Mutations in a minibinder against a Bacillota hydrogenase maturation protease

The target was a hydrogenase maturation protease from Bacillota, possibly just one domain of it.

Target sequence: MIKIIAIGNRLMGDDGIALKVLENIDKDIKTLRKDREVNEEIEVIIGETDFMYCLDNIDNNDFIIILDSTALGVNPGSITTLSFNEYKRYLNCVSQHGLNLVNMLISYKKNVDGIIIGIEASDIDFNFDISDTLKLKFSDICRNVLEKIMRTLVDFRTGDQNA

Starting binder sequence: MKYTFEFENQIIIVDDNKEIERFKKSDKKLTVQEKYEIALALYDIFGDDAEEVLKELKEKLKQ

Here is the predicted structure of the unmutated complex.
Amino acid sequence: MIKIIAIGNRLMGDDGIALKVLENIDKDIKTLRKDREVNEEIEVIIGETDFMYCLDNIDNNDFIIILDSTALGVNPGSITTLSFNEYKRYLNCVSQHGLNLVNMLISYKKNVDGIIIGIEASDIDFNFDISDTLKLKFSDICRNVLEKIMRTLVDFRTGDQNA
Amino acid sequence: MKYTFEFENQIIIVDDNKEIERFKKSDKKLTVQEKYEIALALYDIFGDDAEEVLKELKEKLKQ
């Protein structure tokens, strides 16, 4: 089964970007899945910072797409795709939420694999809303994230990883 | 009940009535990691009311 999970803290400004993006594109994922004939069952999970909730909704052998914020030093709103191993190597440039979730998945689940889609934050600070910078880019961010999700789903269906 | 966040440069106290007290030890600001610690706790303590407490905290930090 394919699980698409957004994590972040809504009280920390752009740390909530992945949550807002996934909430916005959820319906589009379902529509484009039908149009592109992806038959795998897909579950969308707004995990926030509740790692036990995320773990309870993930089964062995699941393929997992995690949406998270990043602080890689690239242009705000840029999208970076990382494997679980790559994500763990960027200790101080990725959210602690994402590192904790990936570590718990590897520890408690069998044969789980996945990717992280990282959305570069502009401002991580006490704020219930995202920054004006990301608001201006929001439609572009949603479009780009949706296309990466849909590309990943098509590649999973065909088994084509383009090695 | 009172919830105390004791950091190197300040102490922040939040009670069940969503009232906030702040005691500076220096002029240094909270780090991003200290802010994450507070934000996580606000969700645990107040649930749906955490946004209201965050607004009050931001006002206290301006003082």

Every gain, loss or tie described here, like every structure, was estimated by computation rather than measured.

(1) We begin with two mutations in the binder's first helix: isoleucine in place of Lys35 and leucine in place of Tyr43. The lysine had lain against the target's Met12 and Phe126 and formed a salt bridge with its Asp125, while the tyrosine touched target Leu11. This mutant scored far below the starting design. It had no reliable predicted pose. Losing the salt bridge may have mattered, but either mutation could have been responsible.

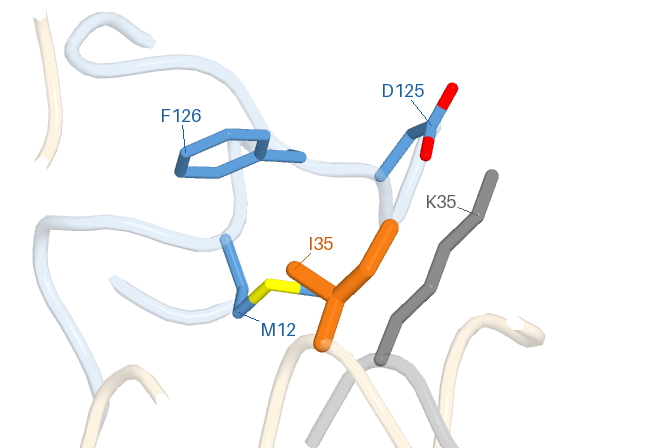
Isoleucine in place of Lys35 near Met12, Asp125 and Phe126, with the old side chain gray, the new one orange and target residues blue. The close-ups each come from a single predicted structure, whose polar contacts are dashed; a bond that most other predictions lack is treated as absent in the text.

(2) In the second helix, isoleucine went in place of Leu57, which rested on the target's Phe126. The mutant scored level with the starting design, which remained the best design so far. Isoleucine only grazed the ring, suggesting that close packing here counted for little.

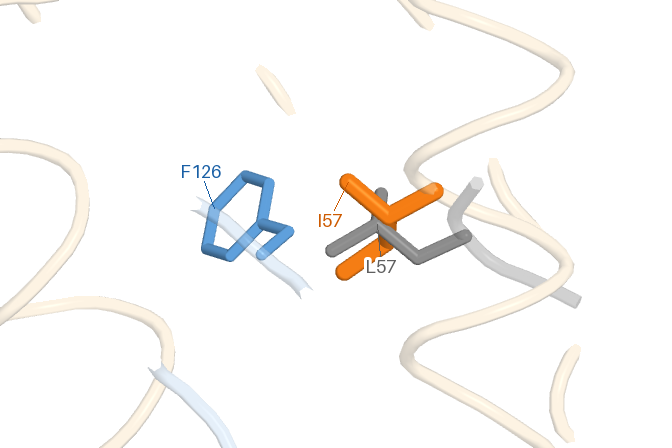
Isoleucine in place of Leu57, beside target Phe126.

(3) The next mutant had leucine in place of Ile38 and methionine in place of Lys58. Both original residues touched the target's Phe126, one from each helix. It scored far below the starting design. The binder could not be placed with confidence, and this pair alone did not reveal which mutation was at fault.

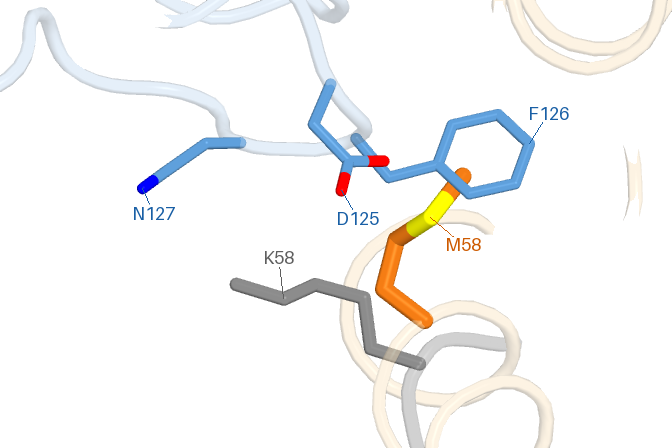
Methionine in place of Lys58, laid onto the earlier pose, with target Asp125, Phe126 and Asn127.

(4) Methionine in place of Lys58, that neighbor of target Phe126, was then tried by itself. It scored about even with the starting design and was not kept. Methionine reached both Phe126 and Phe128 of the target, while binder Leu54 lost touch with target Asn127. The previous drop therefore probably came from leucine at 38, alone or in combination.

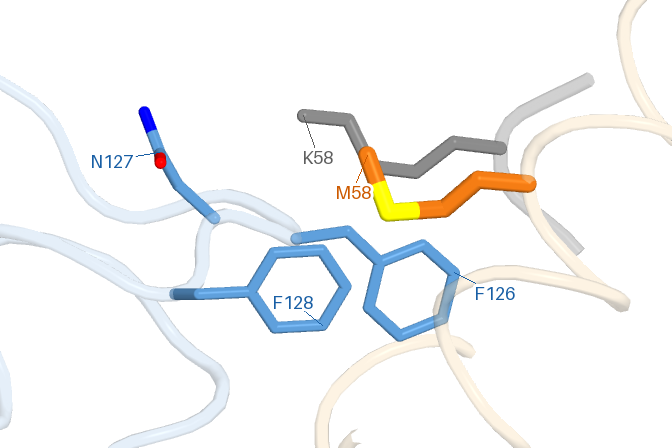
Methionine in place of Lys58, with target Phe126, Asn127 and Phe128.

(5) Back in the first helix, glutamate went in place of Lys35 and asparagine in place of Tyr36. The lysine had paired with target Asp125; the tyrosine had hydrogen-bonded to target Asp15 and touched Met12, His97 and Ile124. The result was a score far below the starting design. No dependable pose emerged. Glutamate might have repelled Asp125, though its effect could not be separated from the asparagine's.

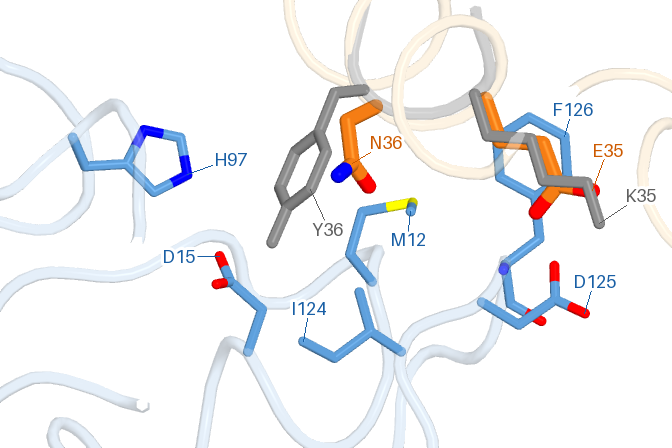
Glutamate in place of Lys35 and asparagine in place of Tyr36, laid onto the earlier pose, near target Asp15 and Asp125.

(6) This mutant carried valine in place of Leu54 and asparagine in place of Leu57. Both leucines had touched the target's Phe126, and Leu54 also reached its Leu11 and Asn127. The pair scored below the starting design. Its placement was uncertain; shortening one side chain and making the other polar plausibly left too little hydrophobic surface against the ring.

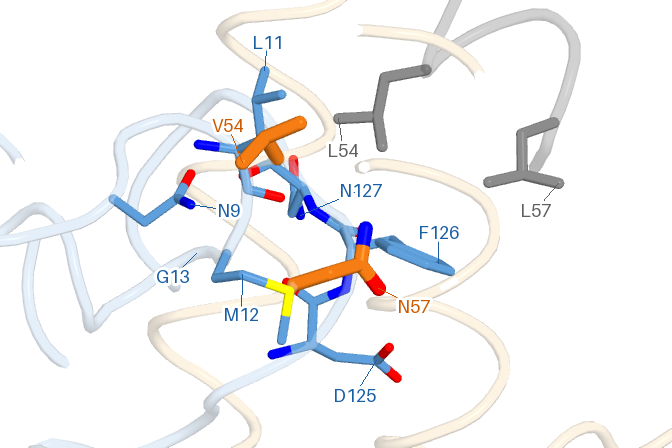
Valine in place of Leu54 and asparagine in place of Leu57, laid onto the earlier pose, near target Leu11 and Phe126.

(7) Next came tyrosine in place of Leu54, at that same contact with target Leu11, Phe126 and Asn127. It scored on a par with the starting design, and leucine stayed. The tyrosine lay against Phe126 and hydrogen-bonded to target Asp125, but the binder shifted. Its Ala39, Leu40 and Tyr43 gained contacts, while Lys35 lost some packing and Tyr36 lost its bond to target Asp15. Gains and losses apparently cancelled.

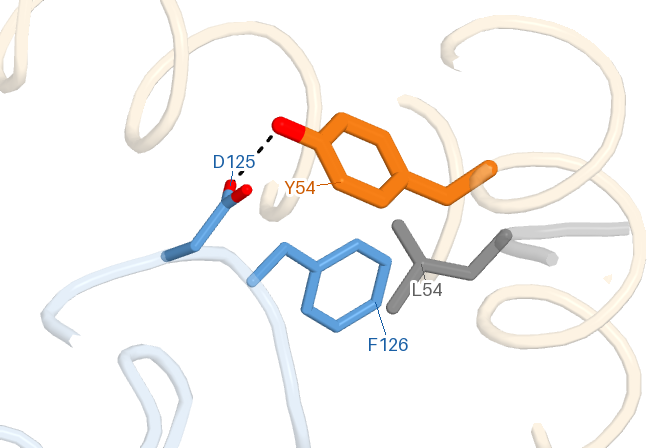
Tyrosine in place of Leu54, with the old binder laid onto the new pose, beside target Asp125 and Phe126.

(8) Tyrosine was also tried in place of Leu40, a first-helix residue touching the target's Thr49. The score was essentially unchanged, so the starting design stood. The new ring kept that contact and hydrogen-bonded to target His97, but binder Tyr36 lost its hold on the same histidine, perhaps an even trade.

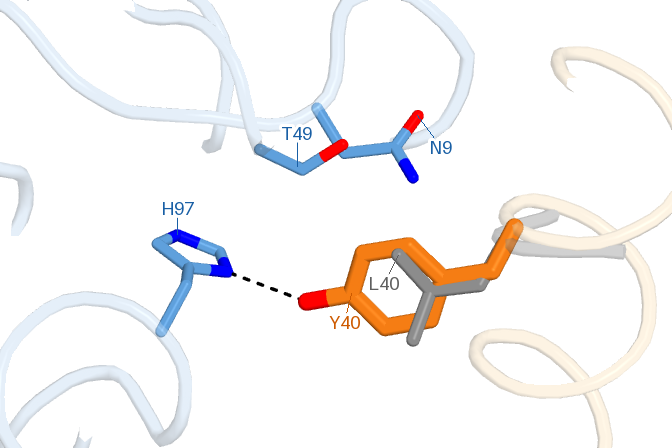
Tyrosine in place of Leu40, with target Asn9, Thr49 and His97.

(9) Leucine then went in place of Lys18, a residue in the binder's third strand that had no consistent contact with the target. This mutant scored far below the starting design. It yielded no trustworthy pose, a result the interface contacts did not explain.

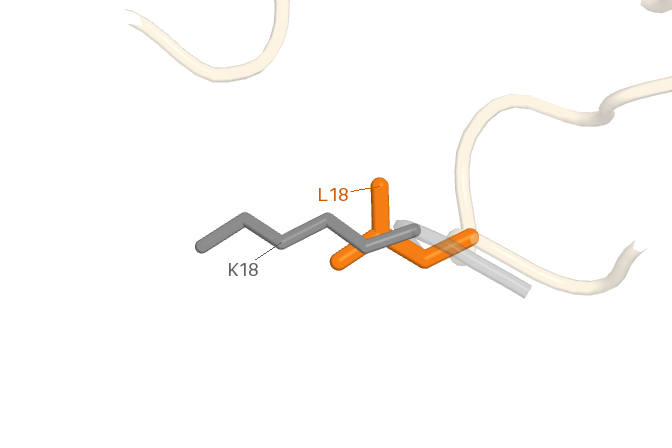
Leucine in place of Lys18, laid onto the earlier pose, with no target residue near enough to draw.

(10) Now consider histidine in place of Tyr36, together with isoleucine in place of Leu57. The tyrosine had bonded to target Asp15 amid Met12, His97 and Ile124, and the leucine had touched target Phe126. This mutant scored far above the starting design and became the best design so far, with both mutations carried forward. Histidine hydrogen-bonded to the target's Asn9 while still touching Met12, Asp15 and His97, and isoleucine met Phe126. The binder's Ala39, Leu40 and Tyr43 gained contacts with Phe126, Asn9 and Phe128, respectively, although Leu54 and Leu61 lost some. Because isoleucine alone had been neutral, histidine was the likelier cause, its smaller ring perhaps letting the helix settle better.

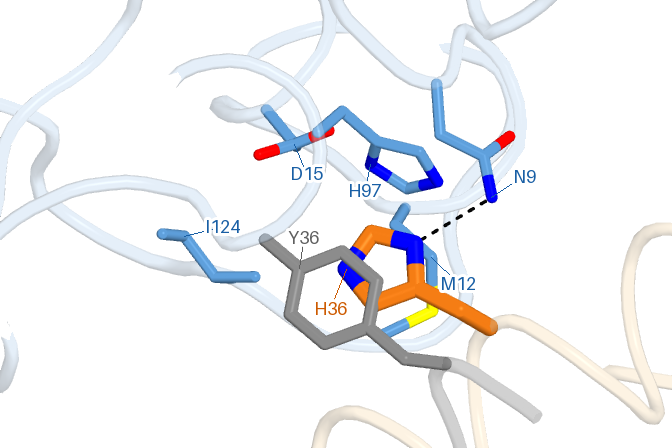
Histidine in place of Tyr36, among target Asn9, Met12, Asp15, His97 and Ile124.

(11) On this new background, leucine went in place of Lys35, which still touched target Met12 and Phe126 and paired with Asp125. It scored far below the best design so far. No convincing pose was found. This single mutation suggested that a hydrophobic side chain was not enough here, and that the positive charge facing Asp125 mattered.

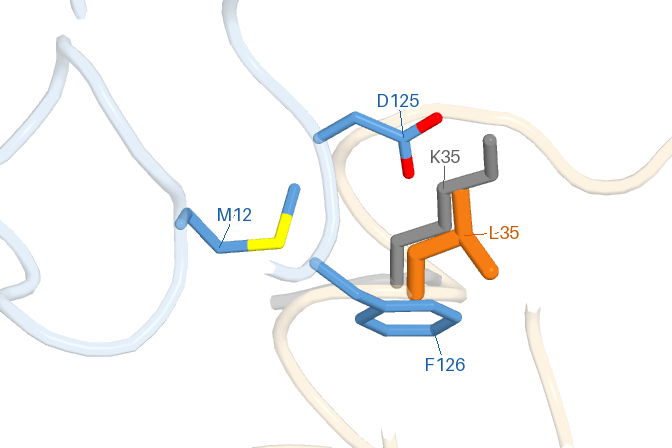
Leucine in place of Lys35, laid onto the earlier pose, with target Met12, Asp125 and Phe126.

(12) Valine in place of Leu54 was next tested alone, the leucine now lying against the target's Phe126 and Phe128. The score came in far below the best design so far. The pose was unreliable. Valine is shorter and branches at its beta carbon, so it may have fitted both the rings and its own helix poorly.

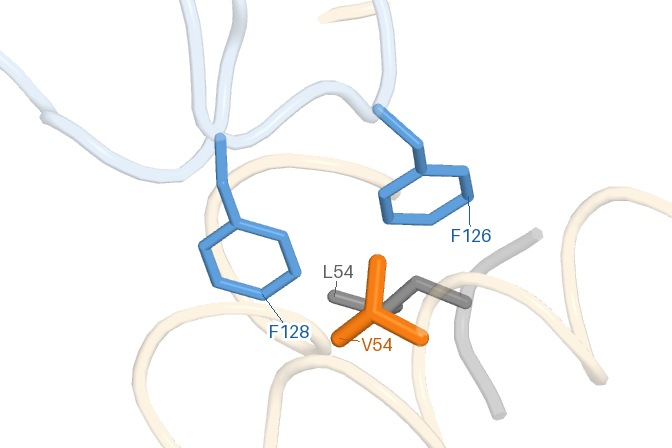
Valine in place of Leu54, beside target Phe126 and Phe128.

(13) The following mutant had isoleucine in place of Val32 and tyrosine in place of His36. The valine had just brushed target Met12 and Ile124, and the histidine had bonded to target Asn9. It scored far below the best design so far. Isoleucine touched target Asp125, and tyrosine returned to bonding with Asp15. The Asn9 bond vanished, as did the contacts that binder Ala39, Leu40 and Tyr43 had gained, though a few others formed. That pointed toward the tyrosine without clearing the isoleucine.

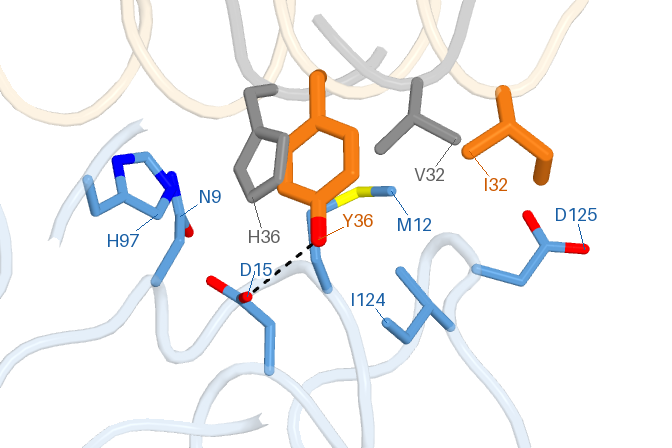
Isoleucine in place of Val32 and tyrosine in place of His36, near target Asn9, Asp15 and Asp125.

(14) What about lysine in place of His36, the residue bonded to target Asn9 and nestled against Met12, Asp15 and His97? This mutant scored far below the best design so far. Lysine formed a salt bridge with Asp15 and kept touching Met12, but lost Asn9 and His97. Pairing charges apparently could not make up for those partners.

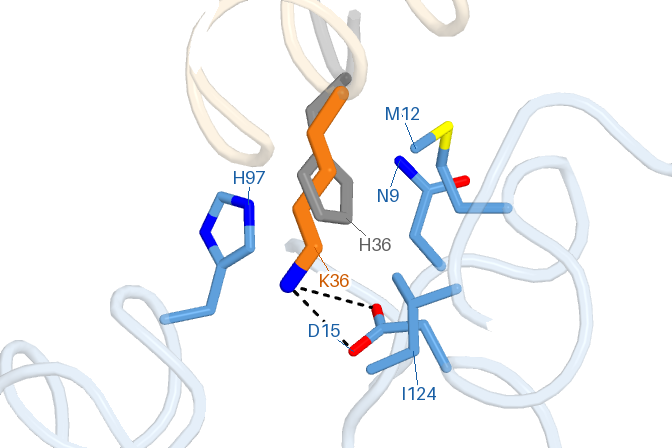
Lysine in place of His36, with target Asn9, Met12, Asp15 and His97.

(15) The opposite charge followed: aspartate in place of His36, among the same target neighbors. It scored above the histidine version and took over as the best design so far. Aspartate hydrogen-bonded to both Asn9 and His97 of the target, despite sitting close to the like charge of Asp15. Two bonds from a short side chain seemingly outweighed the repulsion.

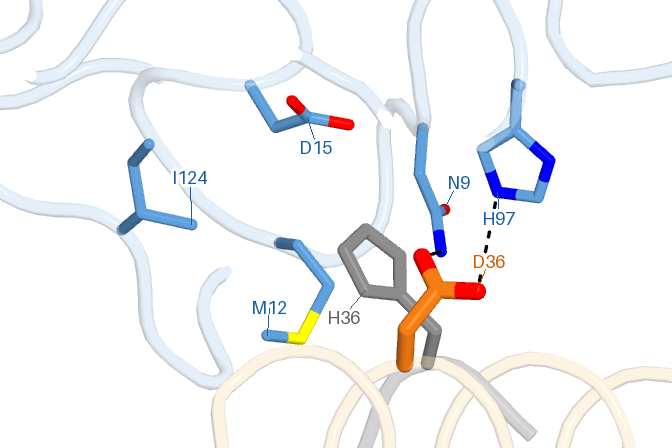
Aspartate in place of His36, with target Asn9, Met12, Asp15 and His97.

(16) With Asp36 retained, isoleucine went in place of Leu54, which lay against target Phe126 and Phe128. This scored below the best design so far. Isoleucine touched both rings, and binder Lys55 and Leu61 gained contacts, but Ala39 lost target Met12 and Lys58 lost target Asp125. As with valine, beta branching may have been the trouble, since leucine and tyrosine both lack it.

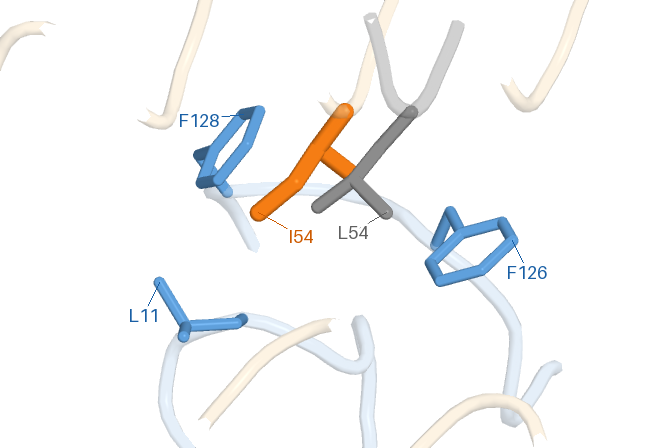
Isoleucine in place of Leu54, with target Leu11, Phe126 and Phe128.

(17) Phenylalanine was tried in place of Glu51, a second-helix residue touching the target's Phe128. The mutant scored below the best design so far. The ring added a contact with target Leu11, but binder Lys58 again lost Asp125. The extra bulk may have nudged the helix away from a better position.

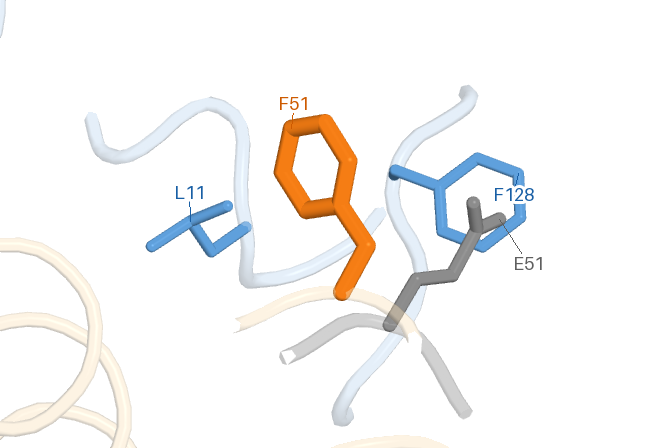
Phenylalanine in place of Glu51, beside target Leu11 and Phe128.

(18) Near the end of the second helix, glutamine went in place of Leu61, which only skimmed target Phe126. It scored above the best design so far and was carried forward. Glutamine made no lasting contact with the target, so the contacts did not account for the gain. A polar residue may simply have suited an exposed position.

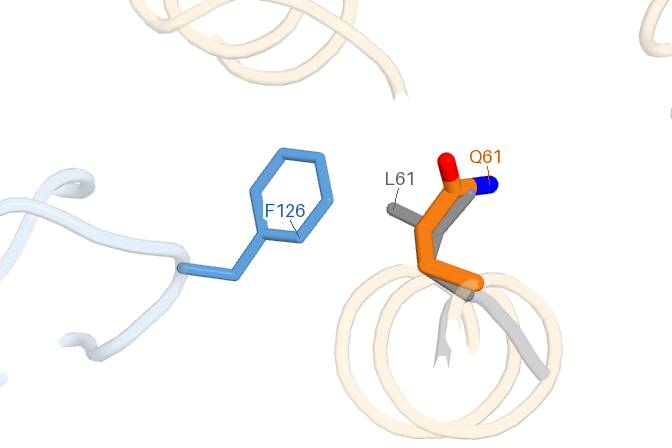
Glutamine in place of Leu61, with target Phe126.

(19) Tyrosine in place of Lys35 was combined with glycine in place of Asp36. The lysine had paired with target Asp125, and the aspartate had bonded to target Asn9 and His97. This mutant scored far below the best design so far. No credible pose remained. Both polar anchors had gone at once, and glycine tends to loosen a helix, so the blame could not be divided.

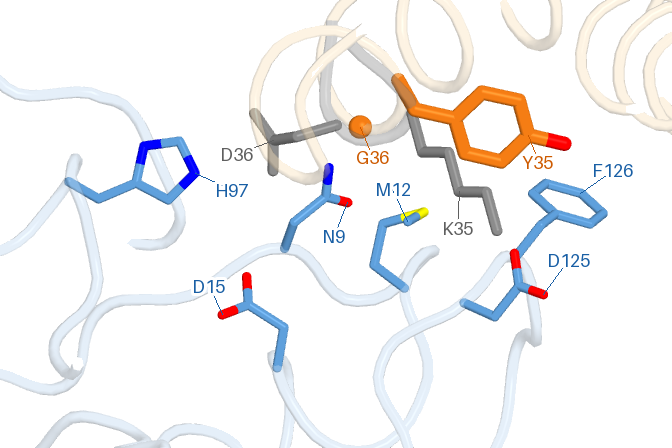
Tyrosine in place of Lys35 and glycine in place of Asp36, near target Asn9, His97 and Asp125.

The best design overall was mutant 18, with aspartate in place of Tyr36, isoleucine in place of Leu57 and glutamine in place of Leu61. It scored far above the starting design, and its interface was predicted with confidence.

Final binder sequence: MKYTFEFENQIIIVDDNKEIERFKKSDKKLTVQEKDEIALALYDIFGDDAEEVLKEIKEKQKQ

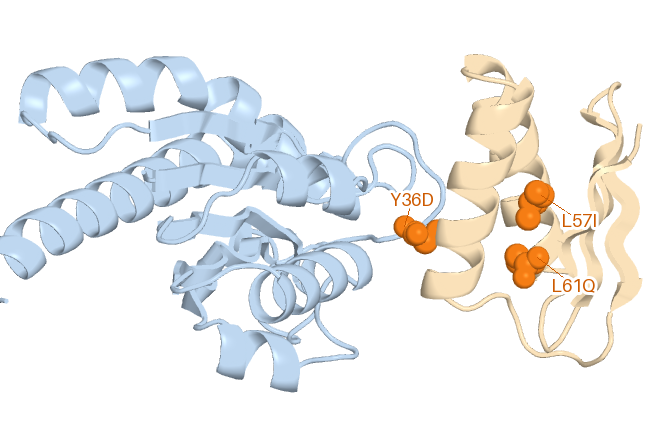
The final complex, with the target pale blue, the binder pale orange and the side chains that differ from the start as orange spheres.

So what did this target want? The predictions favored two adjacent polar anchors on the binder: lysine at 35, paired with target Asp125, and a compact side chain at 36 that could hydrogen-bond to target Asn9, ideally aspartate, which also bonded to His97. Beside them, the favored design covered the target's Leu11, Met12, Phe126 and Phe128 with the largely hydrophobic set of Ile38, Ala39, Tyr43, Leu54 and Ile57. Binder Leu40 met target Asn9 and Thr49, while Glu51 and Lys58 lined the edge, and position 61 did better with polar glutamine.

The predictions argued against giving up Lys35, using long side chains at 36 that paired with Asp15 but missed Asn9, and placing beta-branched residues at 54 or phenylalanine at 51. Leucine at 18, and probably at 38, was also disfavored. An added contact or salt bridge was, by itself, a poor guide to predicted binding.